# Design review: a nanobody against a Cystobacter VOC domain-containing protein

Target, a VOC domain-containing protein from Cystobacter: MGYAAEIPRRNWFAYFELLSERASSHPLRLEVEDGGGASWRMEQALPLVGIDVESREQGTLEVTVGTLRREFTHHINDPEHVHLLMDDEGNIQCIRIEDRDGVRSLLYFEGEEPVPAWFHADAPGADEAASWT

Starting nanobody, numbered sequentially along its chain: QVQLVESGGGSVQAGGSLRLSCAASGVTGTILRAGWFRQAPGKQREFVAAIIVIIDVAYYADSVKGRFTITRDNAKNTMYLQMDSLKPEDTAVYYCNAYIQDPGGPVYKYWGQGTQVTVSS

Predicted structure:
């Protein structure tokens, strides 16, 4: 297991915009857990298309995965908390998003290439791209 | 050339406090992640705390959460580890490290030399 860090709400939009660029096509597997014990999960990881924040203050988070033939968007209304779960090098293992009702959406990063949570704000250079894409 | 220099280590009695410093010099690029690891005799090096710079978030190993606080002073290019309520099991050599991206170049990982912290019961 890893180490958890909560992303402040003020940083969600910019962080997920960069992460979507940096981790484009990374295999991502979604799971949903609620307080009643019910759960839903993908059987297989699909390539990340994007993680989008519709409104920074009172919006939705949308997680889109898939290919040209099969695309799936998971909607998270009224997100309250976003946690990065990381290894000791700060590579993302999972992003946990909890909504107002306590429902947790778990975004598992299952690709062979690690995705550092601490990537640079600038677009990746040739050397940085070799490490991540 | 980038150098990380640790200071502030020493000996204290259990329940005491220490503040470690890690000063970075020679940095021409961007510090992406900075943090602390520790290694006790006969054990593997373990994660203690880190800051993810782009989102300005600190996170901690469970064993130190609530007792240790990592902070940084961007003007001085210095990172601190405030260690409170110290226990004998916190005895270790503490290392700072950082991932730094050269301008237009690759990301490199740097380590400091280590500073000894000894907590006696």

All structures and binding effects described here are computed, not measured.

## 1. K to R at position 109

In the binder's CDR3, K109 forms a salt bridge with target E89. Swapping it for R is predicted to reduce affinity relative to the starting design. R109 keeps the salt bridge, so the contacts do not explain the loss.

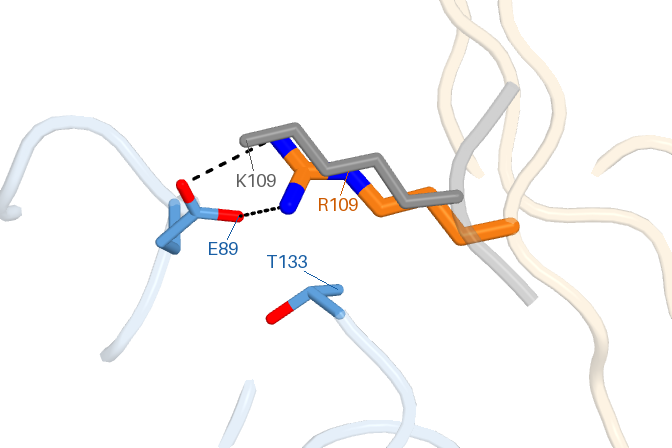
K to R at position 109, with the old side chain in gray, the new one in orange, and target E89 and T133 in blue. Only one of the repeated predictions is pictured each time, with dashes for its possible hydrogen bonds; the text counts only contacts that most of the models share.

## 2. T to R at position 30

Binder T30, in CDR1, has no lasting contact with the target. Following the swap to R, predicted binding is enhanced, and this variant becomes the best design so far. R30 grazes target A121 and A126. Its longer reach may help, though such light contact is a thin explanation.

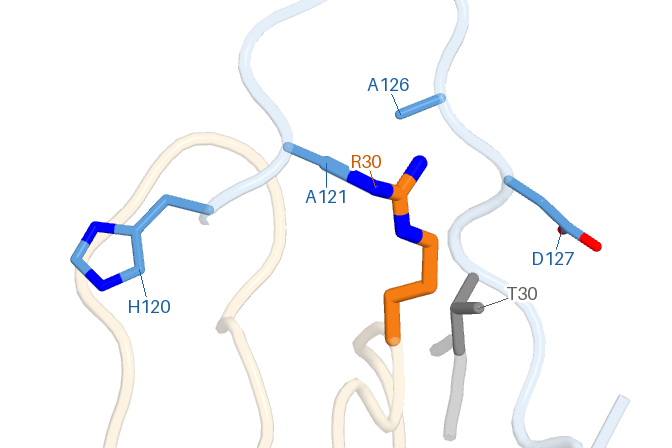
T to R at position 30, with target H120, A121, A126 and D127.

## 3. I to A at position 52

Binder I52, in CDR2, rests against target M86, A117 and W118. With A here, the computed verdict is strongly affinity-reducing. The variant has no reliable bound arrangement, probably because a methyl group cannot cover this hydrophobic patch.

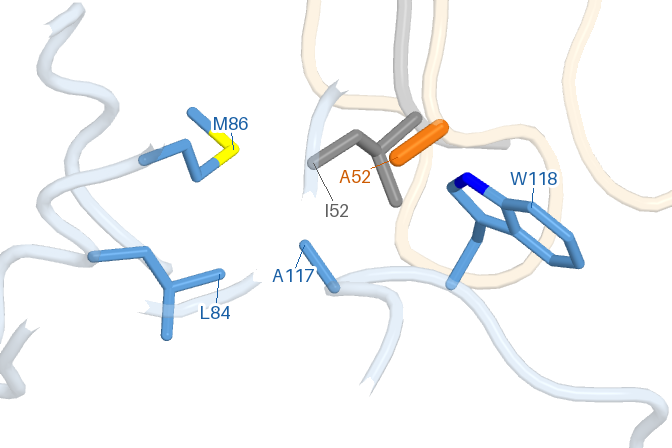
I to A at position 52, with target L84, M86, A117 and W118.

## 4. T to Q at position 28, I to V at position 52, V to L at position 107

Binder T28 (CDR1) has no steady partner, I52 touches target M86, A117 and W118, and binder V107 (CDR3) touches target W118 and H120. Carrying all three swaps, the binder is expected to attach far less firmly. Q28 stays free, V52 loses target M86, and L107 loses target H120. Shortening position 52 is a plausible cause, given the alanine result, but no swap is isolated here.

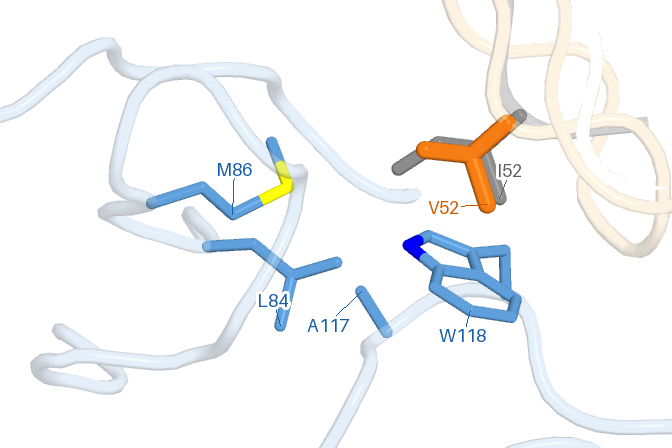
I to V at position 52, with target L84, M86, A117 and W118.

## 5. Y to E at position 59

Binder Y59, in CDR2, lies against the target's strand residues Y3, A5 and M86. With E installed, the variant is predicted to be a far inferior binder. It cannot be placed on the target with confidence. A charged carboxylate likely suits this largely nonpolar surface poorly.

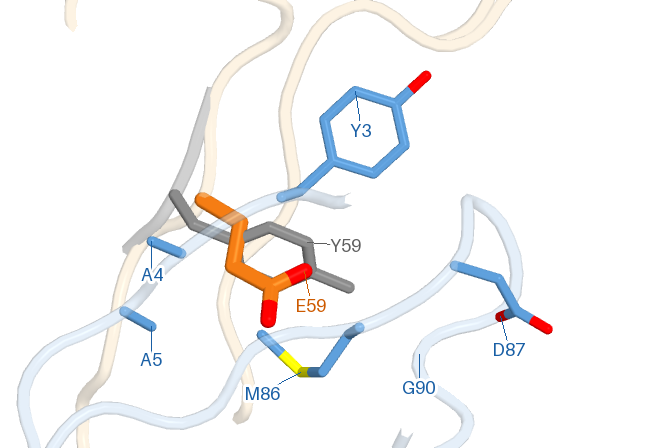
Y to E at position 59, laid onto the earlier design's pose, with target Y3, A5 and M86.

## 6. Y to F at position 59

This swap removes only the hydroxyl from the binder ring that covers target Y3, A5 and M86. In the modelled complex, it is a strongly affinity-reducing change. No dependable pose emerges, which suggests that a ring alone is insufficient. The hydroxyl may matter, although Y59 shows no hydrogen bond to the target in the best design so far.

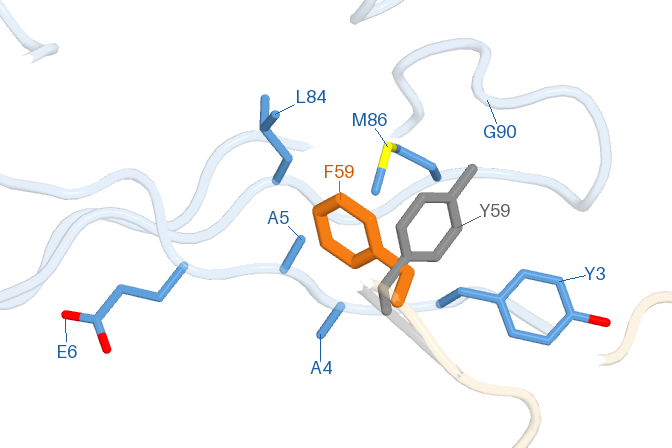
Y to F at position 59, laid onto the earlier design's pose, with target Y3, A5, L84 and M86.

## 7. K to E at position 109

This swap reverses the charge of binder K109, the salt-bridge partner of target E89. Following it, predicted binding is greatly reduced. E109 finds no stable contact. Binder R33 also loses its hydrogen bond to the target's D88 backbone and its contact with E89, and binder F37 leaves D88. Repulsion between the glutamates probably loosens the hold on this acidic loop.

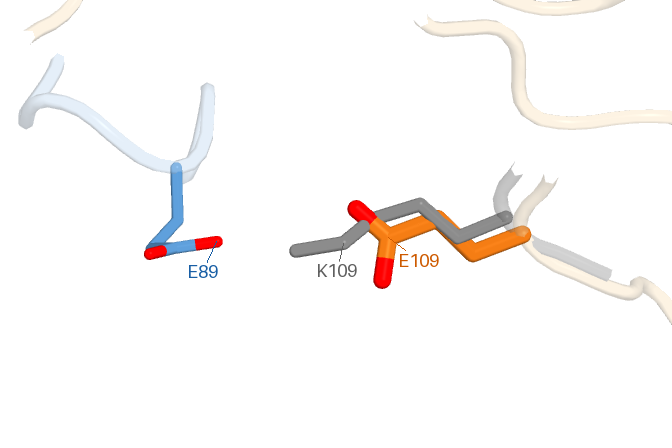
K to E at position 109, with target E89.

## 8. T to N at position 28

Binder T28 makes no sustained contact from its place in CDR1. The computed verdict on N is roughly affinity-neutral, and the swap is not kept. The pose shifts, but N28 also stays unengaged, which likely explains the tolerance.

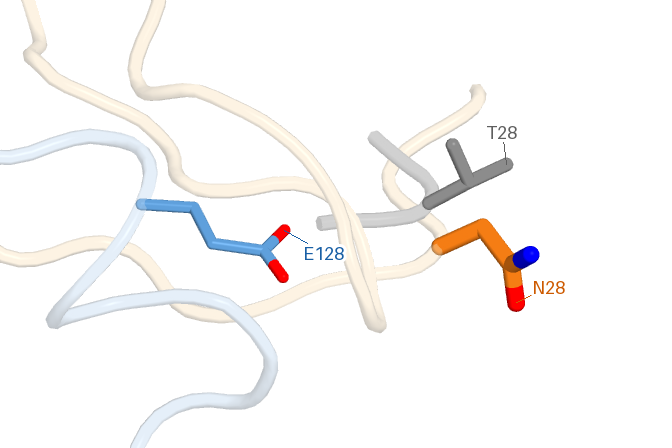
T to N at position 28, with target E128.

## 9. Y to T at position 59

A small, branched side chain replaces the binder tyrosine that spans target Y3, A5 and M86. Carrying T, the binder is expected to attach less firmly. T59 reaches only M86, so lost coverage is the likely cost. The contacts do not explain why T fares less badly than F.

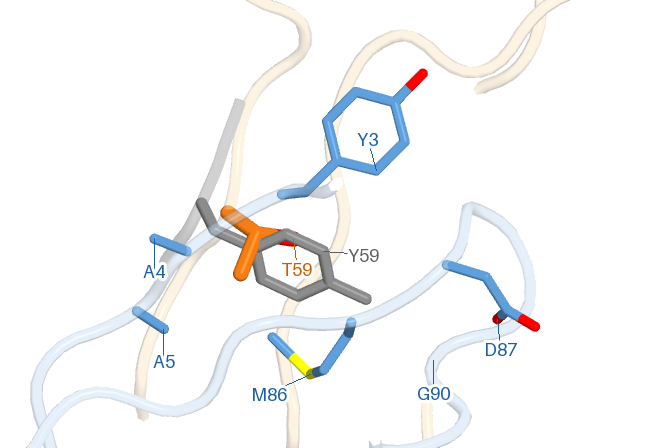
Y to T at position 59, with target Y3, A5 and M86.

## 10. Y to L at position 59

Here an aliphatic side chain replaces binder Y59 over target Y3, A5 and M86. With L installed, the variant is modelled as a much poorer binder. Its placement on the target is unresolved. Taken together, the swaps here suggest that the site needs tyrosine's combination of ring and hydroxyl more than hydrophobicity as such.

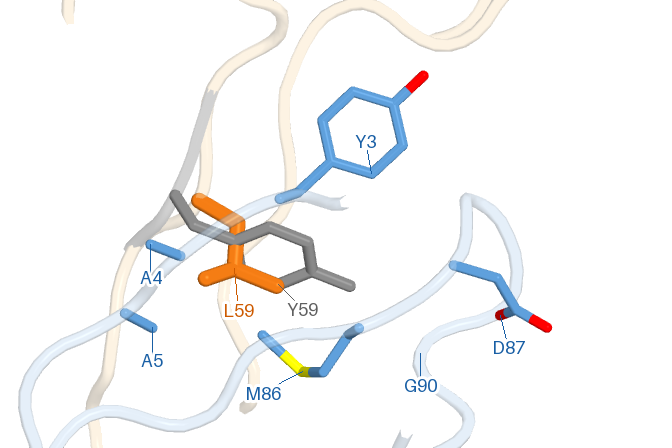
Y to L at position 59, laid onto the earlier design's pose, with target Y3, A5 and M86.

## 11. R to F at position 33

Binder R33, in CDR1, hydrogen-bonds to the target's D88 backbone and touches its E89 and W118. For the complex, F is predicted to be about affinity-neutral, so R stays. F33 lies against target E89, G90 and W118. Binder Y59 gains hydrogen bonds to the backbone of target D87 and G90, and binder N77 meets target T133. These gains may offset the lost bond.

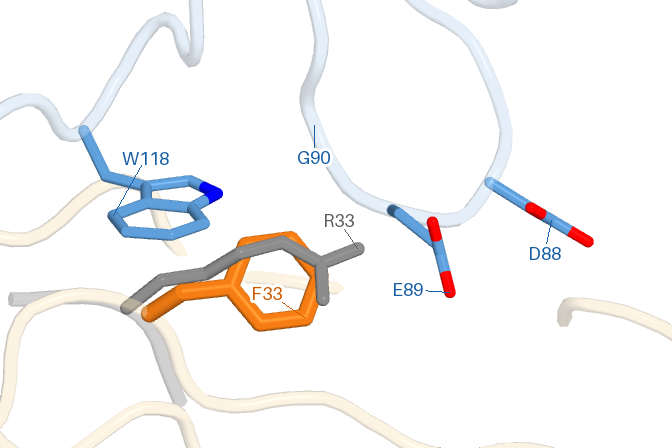
R to F at position 33, with target D88, E89, G90 and W118.

## 12. A to P at position 34

Binder A34, in CDR1, touches target W132. Following the swap to P, computed binding is enhanced, making this the best design so far. P34 has no steady target contact, and the pose shifts. Binder R33 moves its hydrogen bond from the target's D88 backbone to the E89 backbone and stops packing against E89. Binder I55 loses its backbone hydrogen bond to target N11. Proline may restrain the chain in a useful shape, but the contacts alone do not account for the gain.

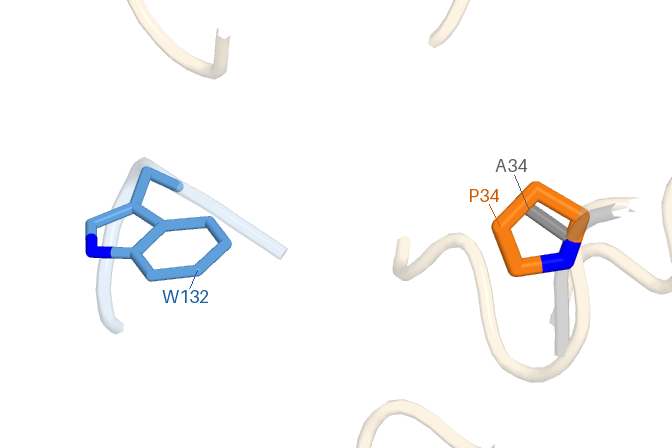
A to P at position 34, with target W132.

## 13. G to N at position 29, R to K at position 33, I to W at position 54

Binder G29 (CDR1) has no regular partner, R33 bonds to the target's E89 backbone and touches W118, and binder I54 (CDR2) rests on target Y15. The prediction for these swaps together is strongly affinity-reducing. N29 stays free, and K33 keeps only W118. W54 spreads over target A14, Y15, L18, F119 and H120 and hydrogen-bonds to the F119 backbone, while binder I55 regains its bond to target N11. The lost E89 bond, the added bulk or the loss of glycine's flexibility could each outweigh these extra contacts.

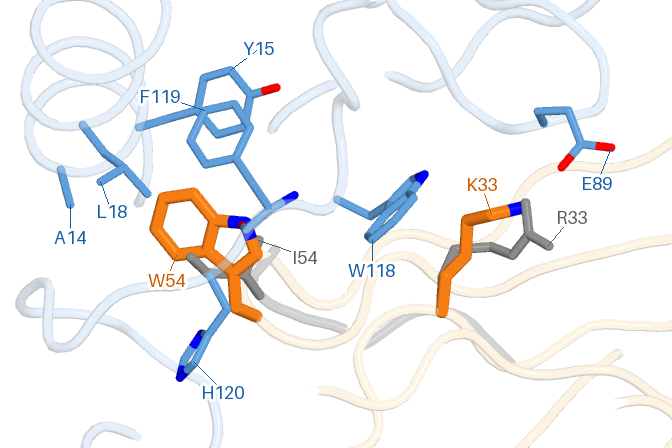
I to W at position 54 and R to K at position 33, with target Y15, E89, W118 and F119.

## 14. V to I at position 107

In the best design so far, binder V107 leans on target W118. Carrying I, the binder is expected to attach about as firmly, and V is retained. I107 keeps W118 and adds target F119, while binder I31 meets target W132. The site seems to accept an extra carbon without rewarding it.

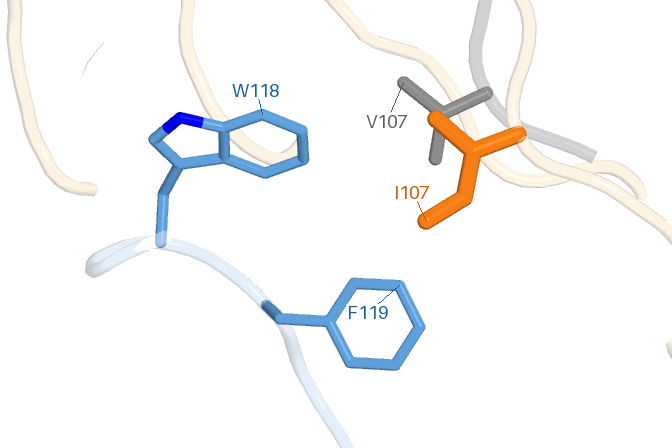
V to I at position 107, with target W118 and F119.

## 15. L to P at position 32

Binder L32, in CDR1, sits against target W118 and H120. With P installed, the variant is predicted to be a roughly equivalent binder and is not carried forward. P32 keeps only W118. Binder A24 and I31 pick up target W132, and binder R33 regains its bond to the target's D88 backbone, which may compensate.

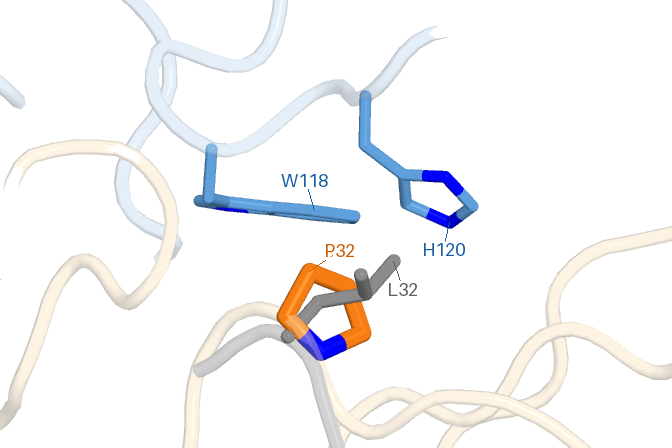
L to P at position 32, with target W118 and H120.

## 16. R to S at position 30, R to H at position 33, Y to K at position 99

Binder R30 brushes target D122 and A129. Binder R33 hydrogen-bonds to the target's E89 backbone, binder Y99 (CDR3) also bonds to E89, and both touch target W118. In the modelled complex, the combined change is affinity-enhancing and becomes the best design so far.

S30 grazes target H120, and H33 both packs against and hydrogen-bonds to target W118. K99 keeps the W118 contact while forming a salt bridge with target E89 and a hydrogen bond to its backbone. Better polar pairing around E89 and W118 is a plausible reason, though no single swap can take the credit.

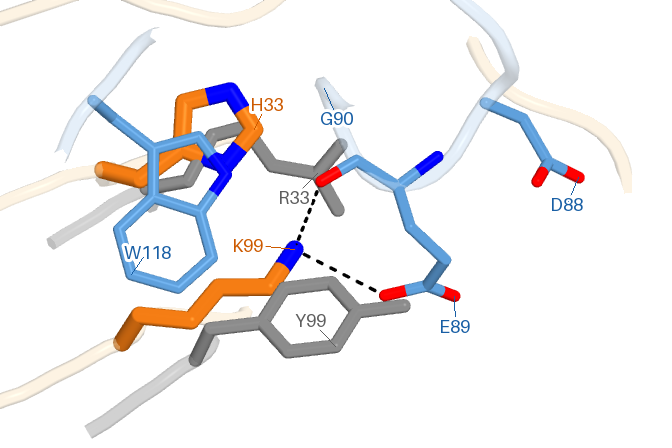
R to H at position 33 and Y to K at position 99, with target D88, E89, G90 and W118.

## 17. K to H at position 99

Binder K99 engages the side chain and backbone of target E89 and lies along target W118. Following the swap to H, predicted binding is essentially unaltered, and K stays. H99 retains only W118, while binder A61 gains contact with target Y3. The bonds from position 99 to E89 therefore appear dispensable in this setting.

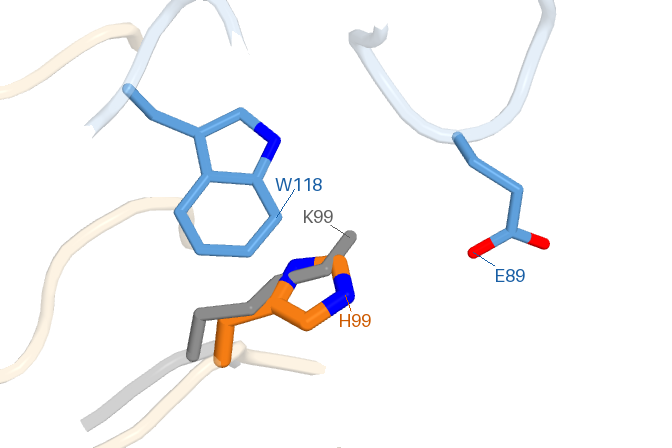
K to H at position 99, with target E89 and W118.

## 18. Q to K at position 101

Binder Q101, in CDR3, only skims target H120, D122 and A123. The computed verdict on K is about affinity-neutral, so Q remains. K101 settles against target H120, and binder I54 reaches target A121. No salt bridge forms with D122, which may be why the added charge brings no clear benefit.

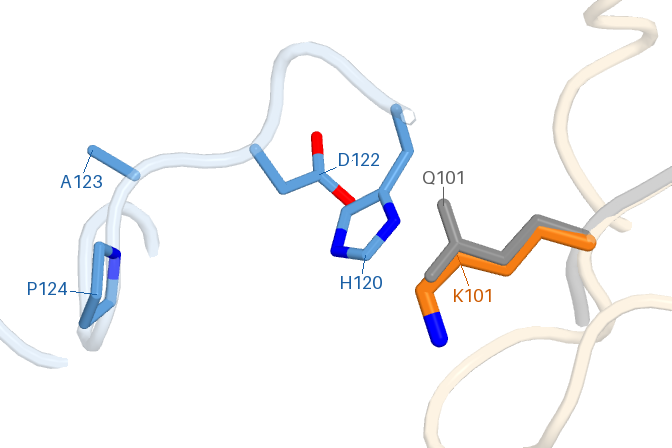
Q to K at position 101, with target H120, D122, A123 and P124.

## The best design and what the predictions favor

Variant 16 is the best overall, with a confidently modelled interface and far better predicted binding than the start. It carries T to S at position 30, R to H at position 33, A to P at position 34 and Y to K at position 99.

Final sequence: QVQLVESGGGSVQAGGSLRLSCAASGVTGSILHPGWFRQAPGKQREFVAAIIVIIDVAYYADSVKGRFTITRDNAKNTMYLQMDSLKPEDTAVYYCNAKIQDPGGPVYKYWGQGTQVTVSS

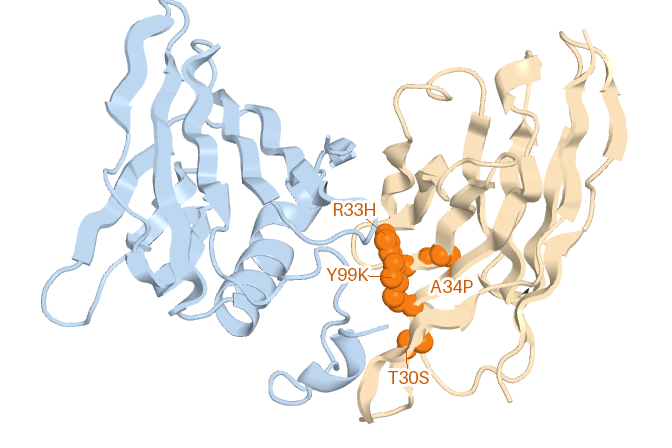
The whole final complex, with the target in pale blue, the binder in pale orange and the side chains that differ from the start as orange spheres.

The predictions most clearly favor keeping three binder residues: Y59 over target Y3, A5 and M86; I52 against target M86, A117 and W118; and K109 paired with target E89. Even the conservative swaps to F at 59 and R at 109 lower predicted affinity.

Around them, hydrophobic binder residues I54, I55 and V57 cover a target surface that includes A5, I7, P8 and Y15, while framework F37 and F47 meet target D88. None of these is tested alone. Target W118 is surrounded by binder L32, H33, K99 and V107, positions that each tolerate an alternative that keeps this contact. The predictions also favor P34, and S30, H33 and K99 as a set.

They disfavor shortening position 52, replacing the tyrosine at 59 and placing a negative charge at 109. Added contacts alone are a poor guide on this target, since several variants gain them with no improvement in predicted binding.